# Interface substitutions in a minibinder against cytochrome b-c1 complex subunit 7

The target was subunit 7 of the cytochrome b-c1 complex from Myida, part of the mitochondrial respiratory chain. Its site was a mostly helical surface, approached by an 88-residue, four-helix minibinder.

Target sequence: MGILSRVVNSIPGLSGLIWRTAEFPKLGLMIHDLYCPIKSPVVKEAIKRLPERVAVERQLRISRAITLGMAHKHLPQEEWMTPEKNVPYMDEAIKQVEREMNLKAQLNEQIYSFKSSNLAISGSLKHALPPSK

Starting binder: LRRLRGAASSDFLARLQAMRRFFDAQLQSPRVERALLREVERRADRSDEVERYFAAFIRAELRRKRGDPEAEADYAELARLHDRLFGR

A model of the two together, with the target as the first chain:
Amino acid sequence: MGILSRVVNSIPGLSGLIWRTAEFPKLGLMIHDLYCPIKSPVVKEAIKRLPERVAVERQLRISRAITLGMAHKHLPQEEWMTPEKNVPYMDEAIKQVEREMNLKAQLNEQIYSFKSSNLAISGSLKHALPPSK
Amino acid sequence: LRRLRGAASSDFLARLQAMRRFFDAQLQSPRVERALLREVERRADRSDEVERYFAAFIRAELRRKRGDPEAEADYAELARLHDRLFGR
Repeated sequence: MGILSRVVNSIPGLSGLIWRTAEFPKLGLMIHDLYCPIKSPVVKEAIKRLPERVAVERQLRISRAITLGMAHKHLPQEEWMTPEKNVPYMDEAIKQVEREMNLKAQLNEQIYSFKSSNLAISGSLKHALPPSK
Repeated sequence: LRRLRGAASSDFLARLQAMRRFFDAQLQSPRVERALLREVERRADRSDEVERYFAAFIRAELRRKRGDPEAEADYAELARLHDRLFGR
């Protein structure tokens, strides 16, 4: 997640090229509107932590984009999303959720090492807790 | 141009159904749902057909989620506005 954002921001002019060529600004979407709660438990939880006004405005932008997509249309160019209008509104919620999930994983690892010496019997659990490298 | 010849109503319904899961997943509380409905109703007072189309989609989805049978009228209006505004 953050690696792609850092790479894009570190190359002069690349952000501008992406904003000019990508589809999402033409539908009025912010970058964080693209986060998918269906594929990401982190995003699903982060959305619950958004202030009400932010969550409503997110849904309005997404719903407008859905209707434009159904019509195969774009907004008038003056209404396209720009880097200046883009707000990284989910950053803090995502960071908090990621910290909590990392803590839960650490606790699960401690519980795992206390409860079981039979890792071969529960091989599926082993792949869910990969060895640290 | 295959996009012009595709099953437009079938494509429309498939897109709507795919987006339904995404739309519902964004709605995390009844308070946000009520606030969204209030905003949509405020926009529906405009005479702009594009705004009415946008409002009809949101209202239909919210009513459907709540089991309100008036959602069917909203979907019918959505389809009519779609054809008028973007159909051929």

The site ran from target Ile47 to Ala71, flanked by loop residues including Pro37 and Ile38. All structures were computed, so every binding effect should be read as a prediction, not a measurement. Each variant changed only the binder and was compared with the running best, initially the starting design.

## p.Leu36Lys, p.Tyr53His, p.Ile58Phe and p.Phe86Ala

The variant combining p.Leu36Lys, p.Tyr53His, p.Ile58Phe and p.Phe86Ala was predicted to be affinity-lowering. The original residues, in helices 2 to 4, had covered target Gln59, Leu60, Ser63, Thr67, Ala71 and Lys73. No reliable pose emerged, possibly because a charge and smaller side chains disrupted that packing.

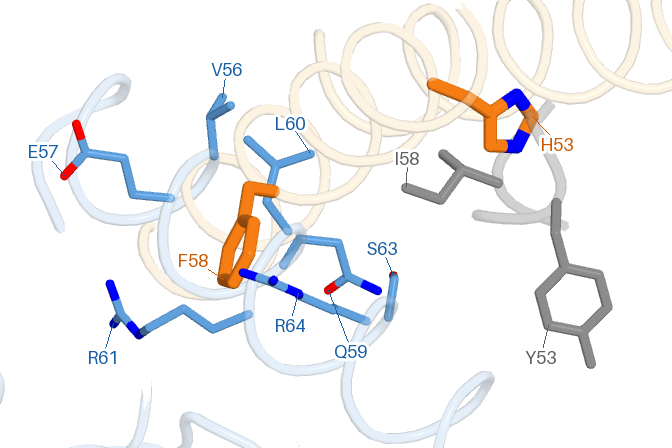
Binder p.Ile58Phe and p.Tyr53His overlaid on the earlier pose near target Leu60 and Ser63, with old side chains gray, new ones orange and target residues blue. Dashes in these pictures mark polar contacts in a single prediction; the description keeps to bonds found in a majority of the models.

## p.Arg15Asn and p.Phe57Gln

Predicted affinity following p.Arg15Asn and p.Phe57Gln turned out lower. Binder Arg15 had hydrogen-bonded to the target's Gly69 backbone, while Phe57 in helix 3 lay against target Ser63, Ile66, Thr67 and Met70. Losing the ring from this largely nonpolar patch may explain why the variant could not be placed confidently.

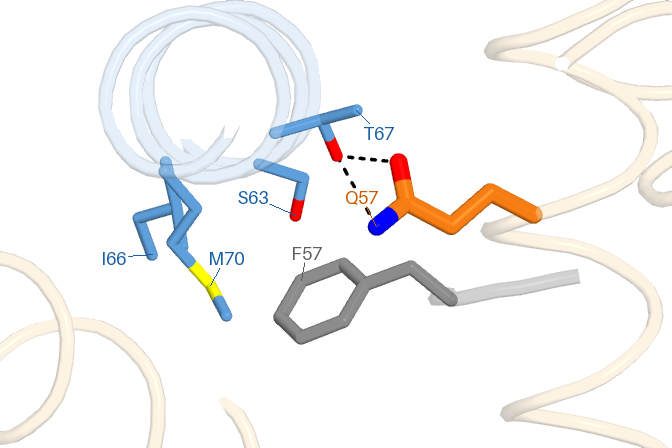
Binder p.Phe57Gln beside target Ser63, Ile66, Thr67 and Met70.

## p.Leu36Phe and p.Glu39Asn

With p.Leu36Phe and p.Glu39Asn, the binder was predicted to underperform the running best. Both helix 2 residues had touched target Leu60. The new binding geometry was uncertain, and the rigid ring may have fitted poorly.

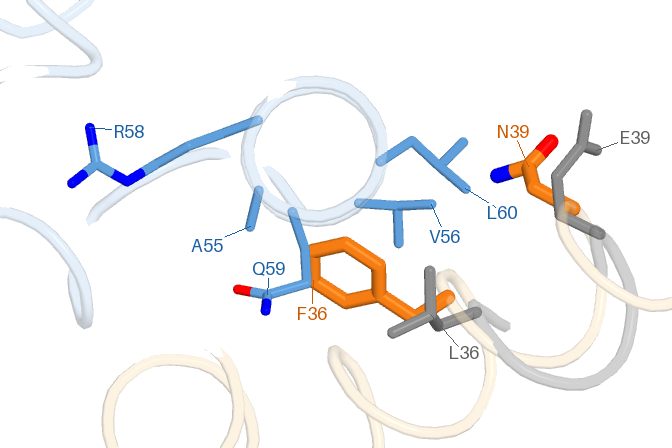
Binder p.Leu36Phe and p.Glu39Asn overlaid on the earlier pose near target Gln59 and Leu60.

## p.Leu16Glu and p.Val32Leu

Together, p.Leu16Glu and p.Val32Leu were modeled as unfavorable and gave no dependable pose. Binder Leu16 had rested on target Met70, a poor partner for a carboxylate. Binder Val32 had met target Ala55, where leucine may have lacked room.

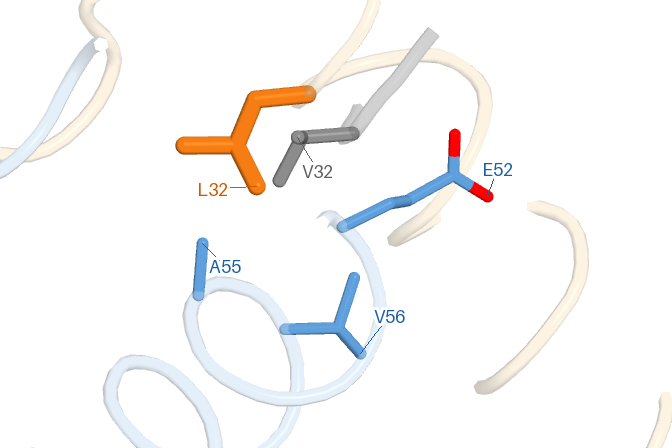
Binder p.Val32Leu beside target Glu52, Ala55 and Val56.

## p.Leu16Ile and p.Leu36Trp

The variant carrying p.Leu16Ile and p.Leu36Trp was predicted to be affinity-lowering, with its placement unresolved. Both substitutions stayed hydrophobic, suggesting a problem of shape: altered branching beside target Met70, or a bulky indole against target Gln59 and Leu60.

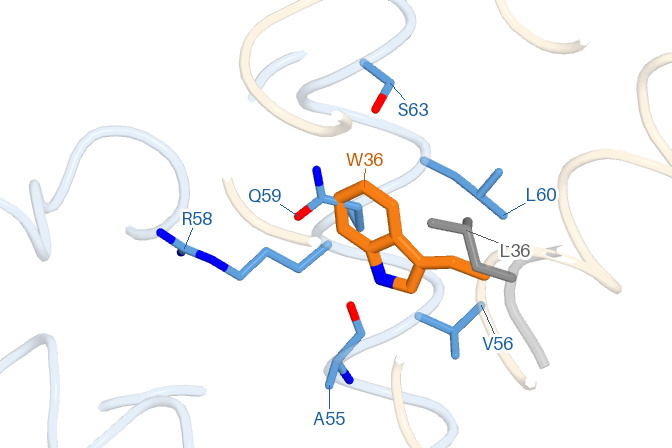
Binder p.Leu36Trp overlaid on the earlier pose near target Val56, Gln59 and Leu60.

## p.Phe12Asp, p.Met19Glu, p.Phe22Tyr and p.Arg31Phe

Computed affinity following p.Phe12Asp, p.Met19Glu, p.Phe22Tyr and p.Arg31Phe turned out lower, without a credible pose. Acids replaced the helix 1 residues covering target Met70 and Ile66, and the positive charge beside target Glu52 disappeared. Either change could have contributed, as could the hydroxyl added near target Ile62.

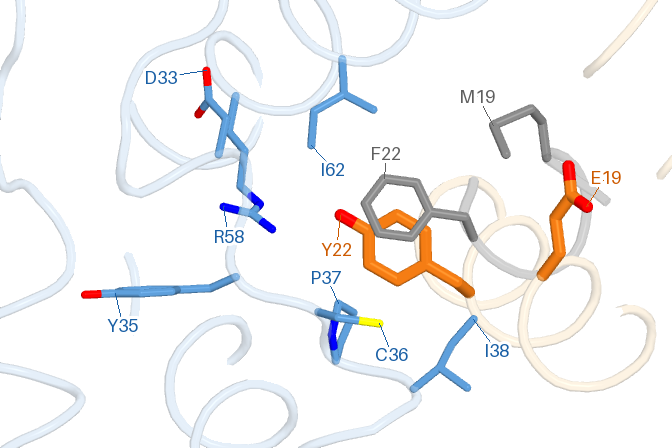
Binder p.Phe22Tyr and p.Met19Glu overlaid on the earlier pose near target Cys36 and Ile62.

## p.Leu27Phe and p.Leu36Val

With p.Leu27Phe and p.Leu36Val, the binder was predicted to perform like the running best, which was retained. Binder loop residue 27 still touched target Gln59, while Val36 exchanged target Leu60 for Val56. A compact aliphatic residue apparently remained adequate there.

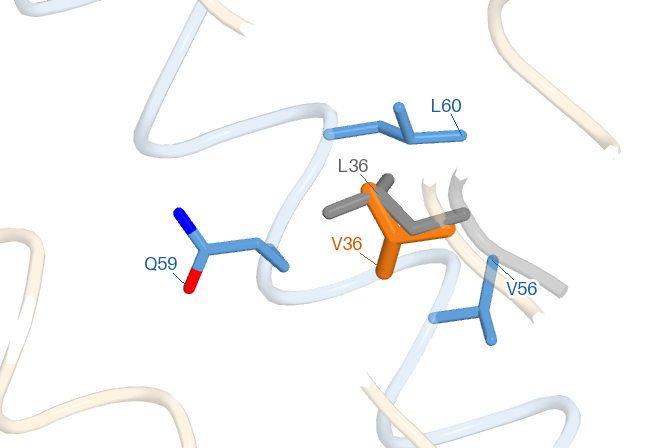
Binder p.Leu36Val beside target Val56, Gln59 and Leu60.

## p.Phe22Gln and p.Leu27Met

The pair p.Phe22Gln and p.Leu27Met was modeled as strongly favorable and became the running best. Binder residue 22, in helix 1, moved from target Cys36 and Ile62 to Ile66, and residue 27 from target Gln59 to Lys44.

Binder Met19, Leu36 and Val50 gained target Met70, Val56 and Thr67, respectively, although some contacts vanished, including binder Arg15's backbone hydrogen bond. The flexible replacements may have let the helices settle differently, but neither was tested alone.

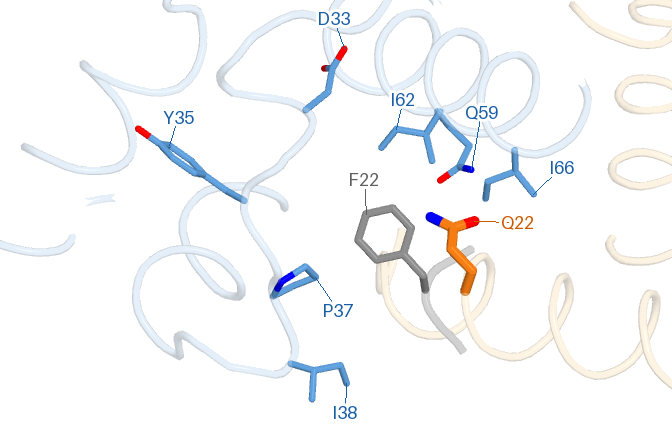
Binder p.Phe22Gln beside target Gln59, Ile62 and Ile66.

## p.Phe23Leu, p.Gln26Leu, p.Ala35Lys and p.Tyr53Gln

The variant combining p.Phe23Leu, p.Gln26Leu, p.Ala35Lys and p.Tyr53Gln was predicted to be strongly affinity-lowering and lacked a trustworthy pose. Leucine could not reproduce binder Gln26's hydrogen bond to target Arg58. Aromatic packing on target Gln59, Thr67 and Met70 was also removed, which lysine near target Glu52 apparently could not offset.

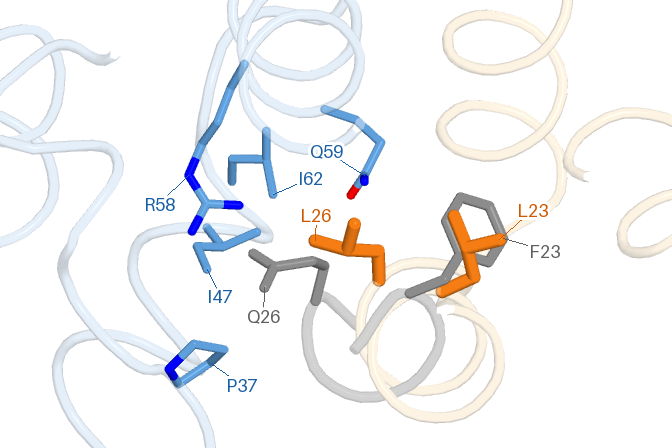
Binder p.Gln26Leu and p.Phe23Leu overlaid on the earlier pose near target Arg58 and Gln59.

## p.Gln26Phe and p.Leu36Met

Predicted affinity following p.Gln26Phe and p.Leu36Met turned out much lower, and no convincing complex formed. Methionine was a conservative replacement against target Val56, Gln59 and Leu60, so losing the side chain bonded to target Arg58 seemed the likelier cause.

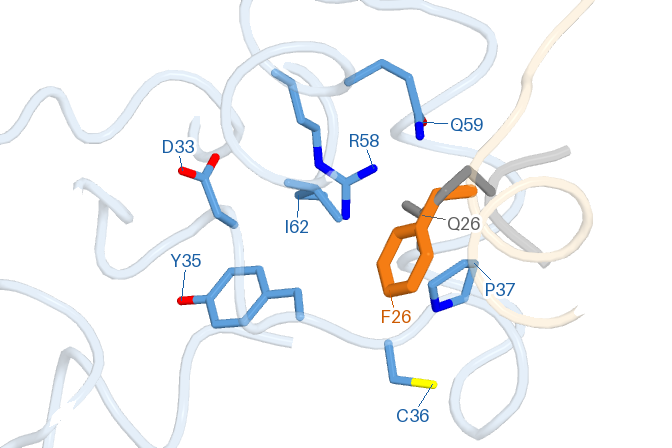
Binder p.Gln26Phe beside target Pro37, Arg58 and Gln59.

## p.Arg15His, p.Met27Gly, p.Ala55Asn and p.Phe86Met

With p.Arg15His, p.Met27Gly, p.Ala55Asn and p.Phe86Met, the binder was predicted to outperform the running best and replaced it. Binder His15 kept target Met70, and Met86 in helix 4 kept target Met70 and Ala71. Gly27 gave up target Lys44 and only grazed Lys48, while the previously unengaged residue 55 brushed target Leu60.

Binder Gln26 and Phe54 regained target Pro37 and Leu60, respectively. The benefit may thus have been indirect, and no single substitution could be credited.

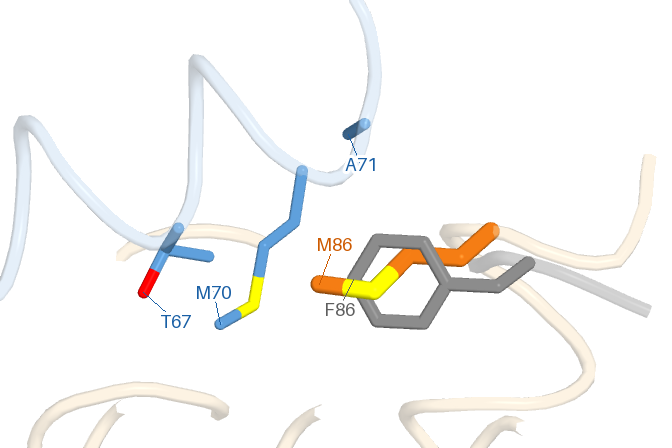
Binder p.Phe86Met beside target Thr67, Met70 and Ala71.

## p.Asp11Glu and p.Ser29Thr

Together, p.Asp11Glu and p.Ser29Thr had no appreciable predicted effect and were not kept. Binder residue 11 still lacked a stable partner. Thr29 reached target Lys48 from the loop, but this peripheral contact apparently added little.

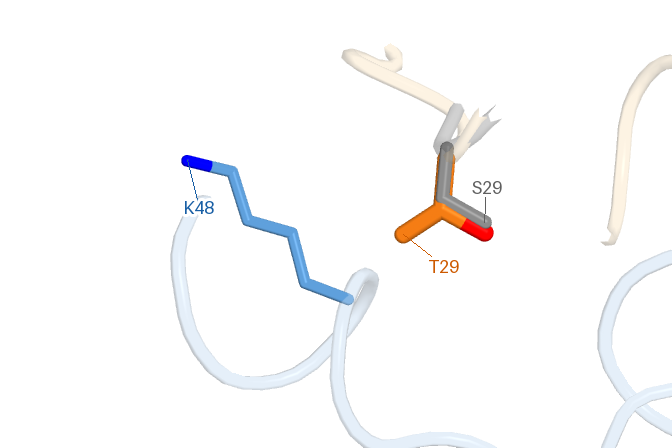
Binder p.Ser29Thr beside target Lys48.

## p.Gln22Asn and p.Ala25Val

The variant carrying p.Gln22Asn and p.Ala25Val was predicted to be affinity-preserving and was set aside. Binder Gln22 had by then formed a hydrogen bond to target Gln59 and touched Ile62 and Ile66. The shorter asparagine kept only Ile66, suggesting the bond was dispensable. Binder Val25, like alanine, met target Ile38.

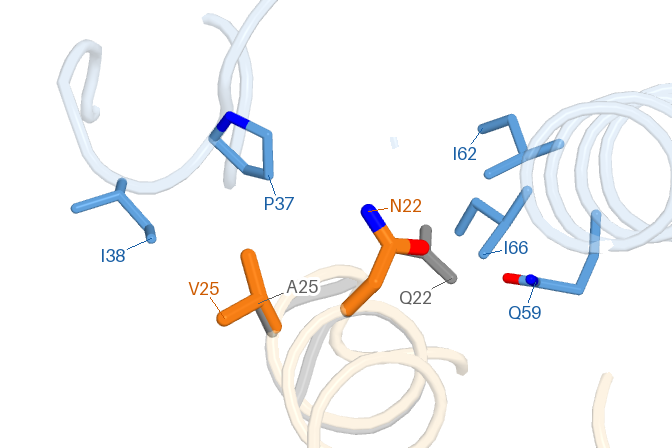
Binder p.Gln22Asn and p.Ala25Val beside target Ile38, Gln59 and Ile66.

## p.Ala25Ser, p.Arg31His, p.Glu39Lys and p.Val50Ala

Computed affinity following p.Ala25Ser, p.Arg31His, p.Glu39Lys and p.Val50Ala was essentially unchanged, so the running best stood. Binder Ser25 and His31 kept target Ile38 and Glu52. Lys39 added target Leu60 to Val56, presumably through its aliphatic stem, perhaps balancing Ala50's fainter contact with target Thr67 and Leu68.

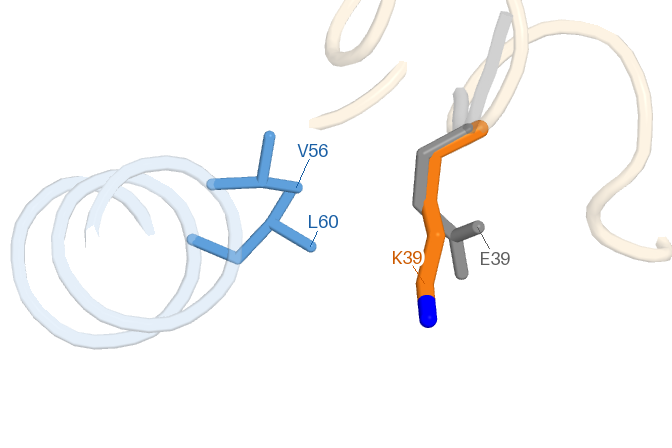
Binder p.Glu39Lys beside target Val56 and Leu60.

## p.Gln26Trp, p.Leu36Phe, p.Val50Asp and p.Asn55Phe

With p.Gln26Trp, p.Leu36Phe, p.Val50Asp and p.Asn55Phe, the binder was predicted to fall far short of the running best. It shifted to another site, where the new rings gathered around target Leu107 and Asp50 hydrogen-bonded to target Ile121 and Ser122. Added bulk, the lost bond to target Arg58 and a charge facing target Leu68 plausibly disfavored the original pose.

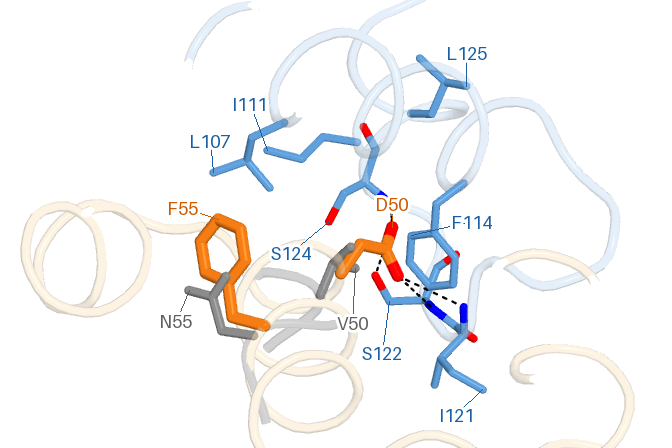
Binder p.Val50Asp and p.Asn55Phe, with the two designs overlaid, near target Leu107, Ile111 and Ser122.

## p.Gln28Lys and p.Asn55Met

The pair p.Gln28Lys and p.Asn55Met had no clear predicted effect and was not adopted. Both positions had only skimmed the target. Binder Lys28 now hydrogen-bonded to target Gln59, and Met55 leaned on target Leu60. The contacts did not explain the absence of a gain.

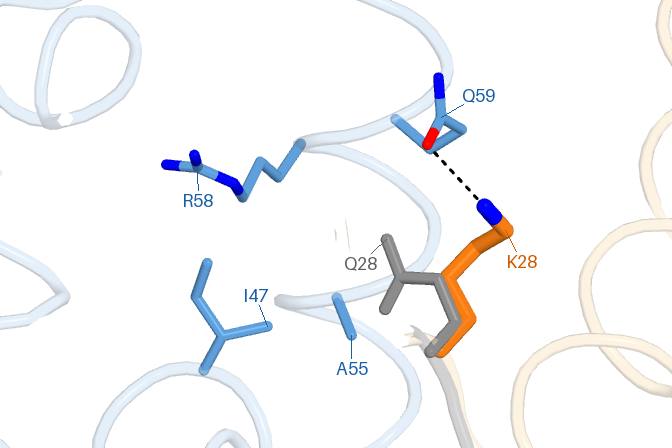
Binder p.Gln28Lys beside target Ile47, Ala55 and Gln59.

## p.Gln22Phe, p.Arg31Asp, p.Leu36Phe and p.Met86Phe

The variant combining p.Gln22Phe, p.Arg31Asp, p.Leu36Phe and p.Met86Phe was predicted to be strongly affinity-lowering. Binder Phe22 could not hydrogen-bond to target Gln59, Phe36 lost target Val56, and Gln26 lost target Pro37, whereas residue 86 kept its partners. Binder Asp31 withdrew from target Glu52, consistent with charge repulsion.

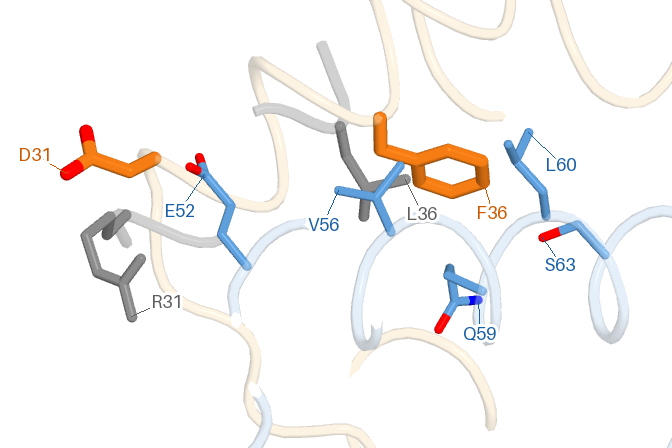
Binder p.Leu36Phe and p.Arg31Asp beside target Glu52, Val56, Gln59 and Leu60.

## The overall best design

The best design carried p.Arg15His, p.Phe22Gln, p.Leu27Gly, p.Ala55Asn and p.Phe86Met. It was predicted to bind far better than the starting design, with a confidently modeled interface.

Final binder: LRRLRGAASSDFLAHLQAMRRQFDAQGQSPRVERALLREVERRADRSDEVERYFNAFIRAELRRKRGDPEAEADYAELARLHDRLMGR

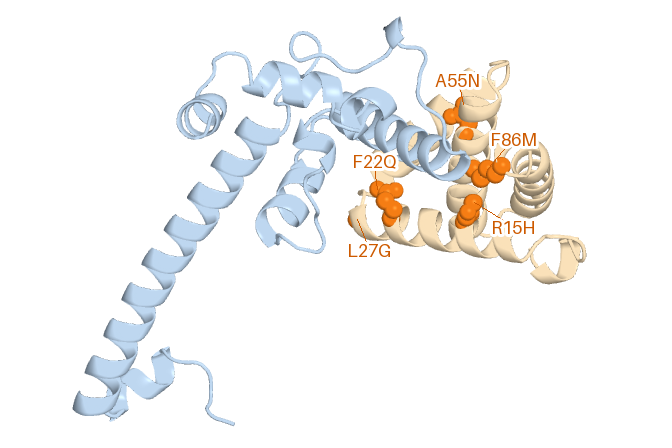
The whole final complex, with the target pale blue, the binder pale orange and side chains differing from the start as orange spheres.

## What the predictions favored

The predictions favored nonpolar cover along the target helix: binder Leu36 or valine by target Val56 and Gln59, Met19 on target Ile66 and Met70, and Met86 on target Met70 and Ala71. Aromatic binder residues completed it, with Phe23 on target Gln59, Tyr53 on Thr67 and Phe54 on Leu60, Ser63 and Arg64.

Polar partners suited the remainder. Binder Gln26 hydrogen-bonded to target Arg58, and every hydrophobic replacement accompanied a large predicted loss. An amide was favored at binder position 22, and binder Arg38 formed a salt bridge with target Glu52. Binder positions 25, 27 and 28 were more permissive.

Because substitutions always came in groups, these preferences remained inferences. The models argued against aromatic rings at binder positions 22, 26 and 36, and against acids facing target Glu52 or the nonpolar patch of Ile66, Leu68 and Met70.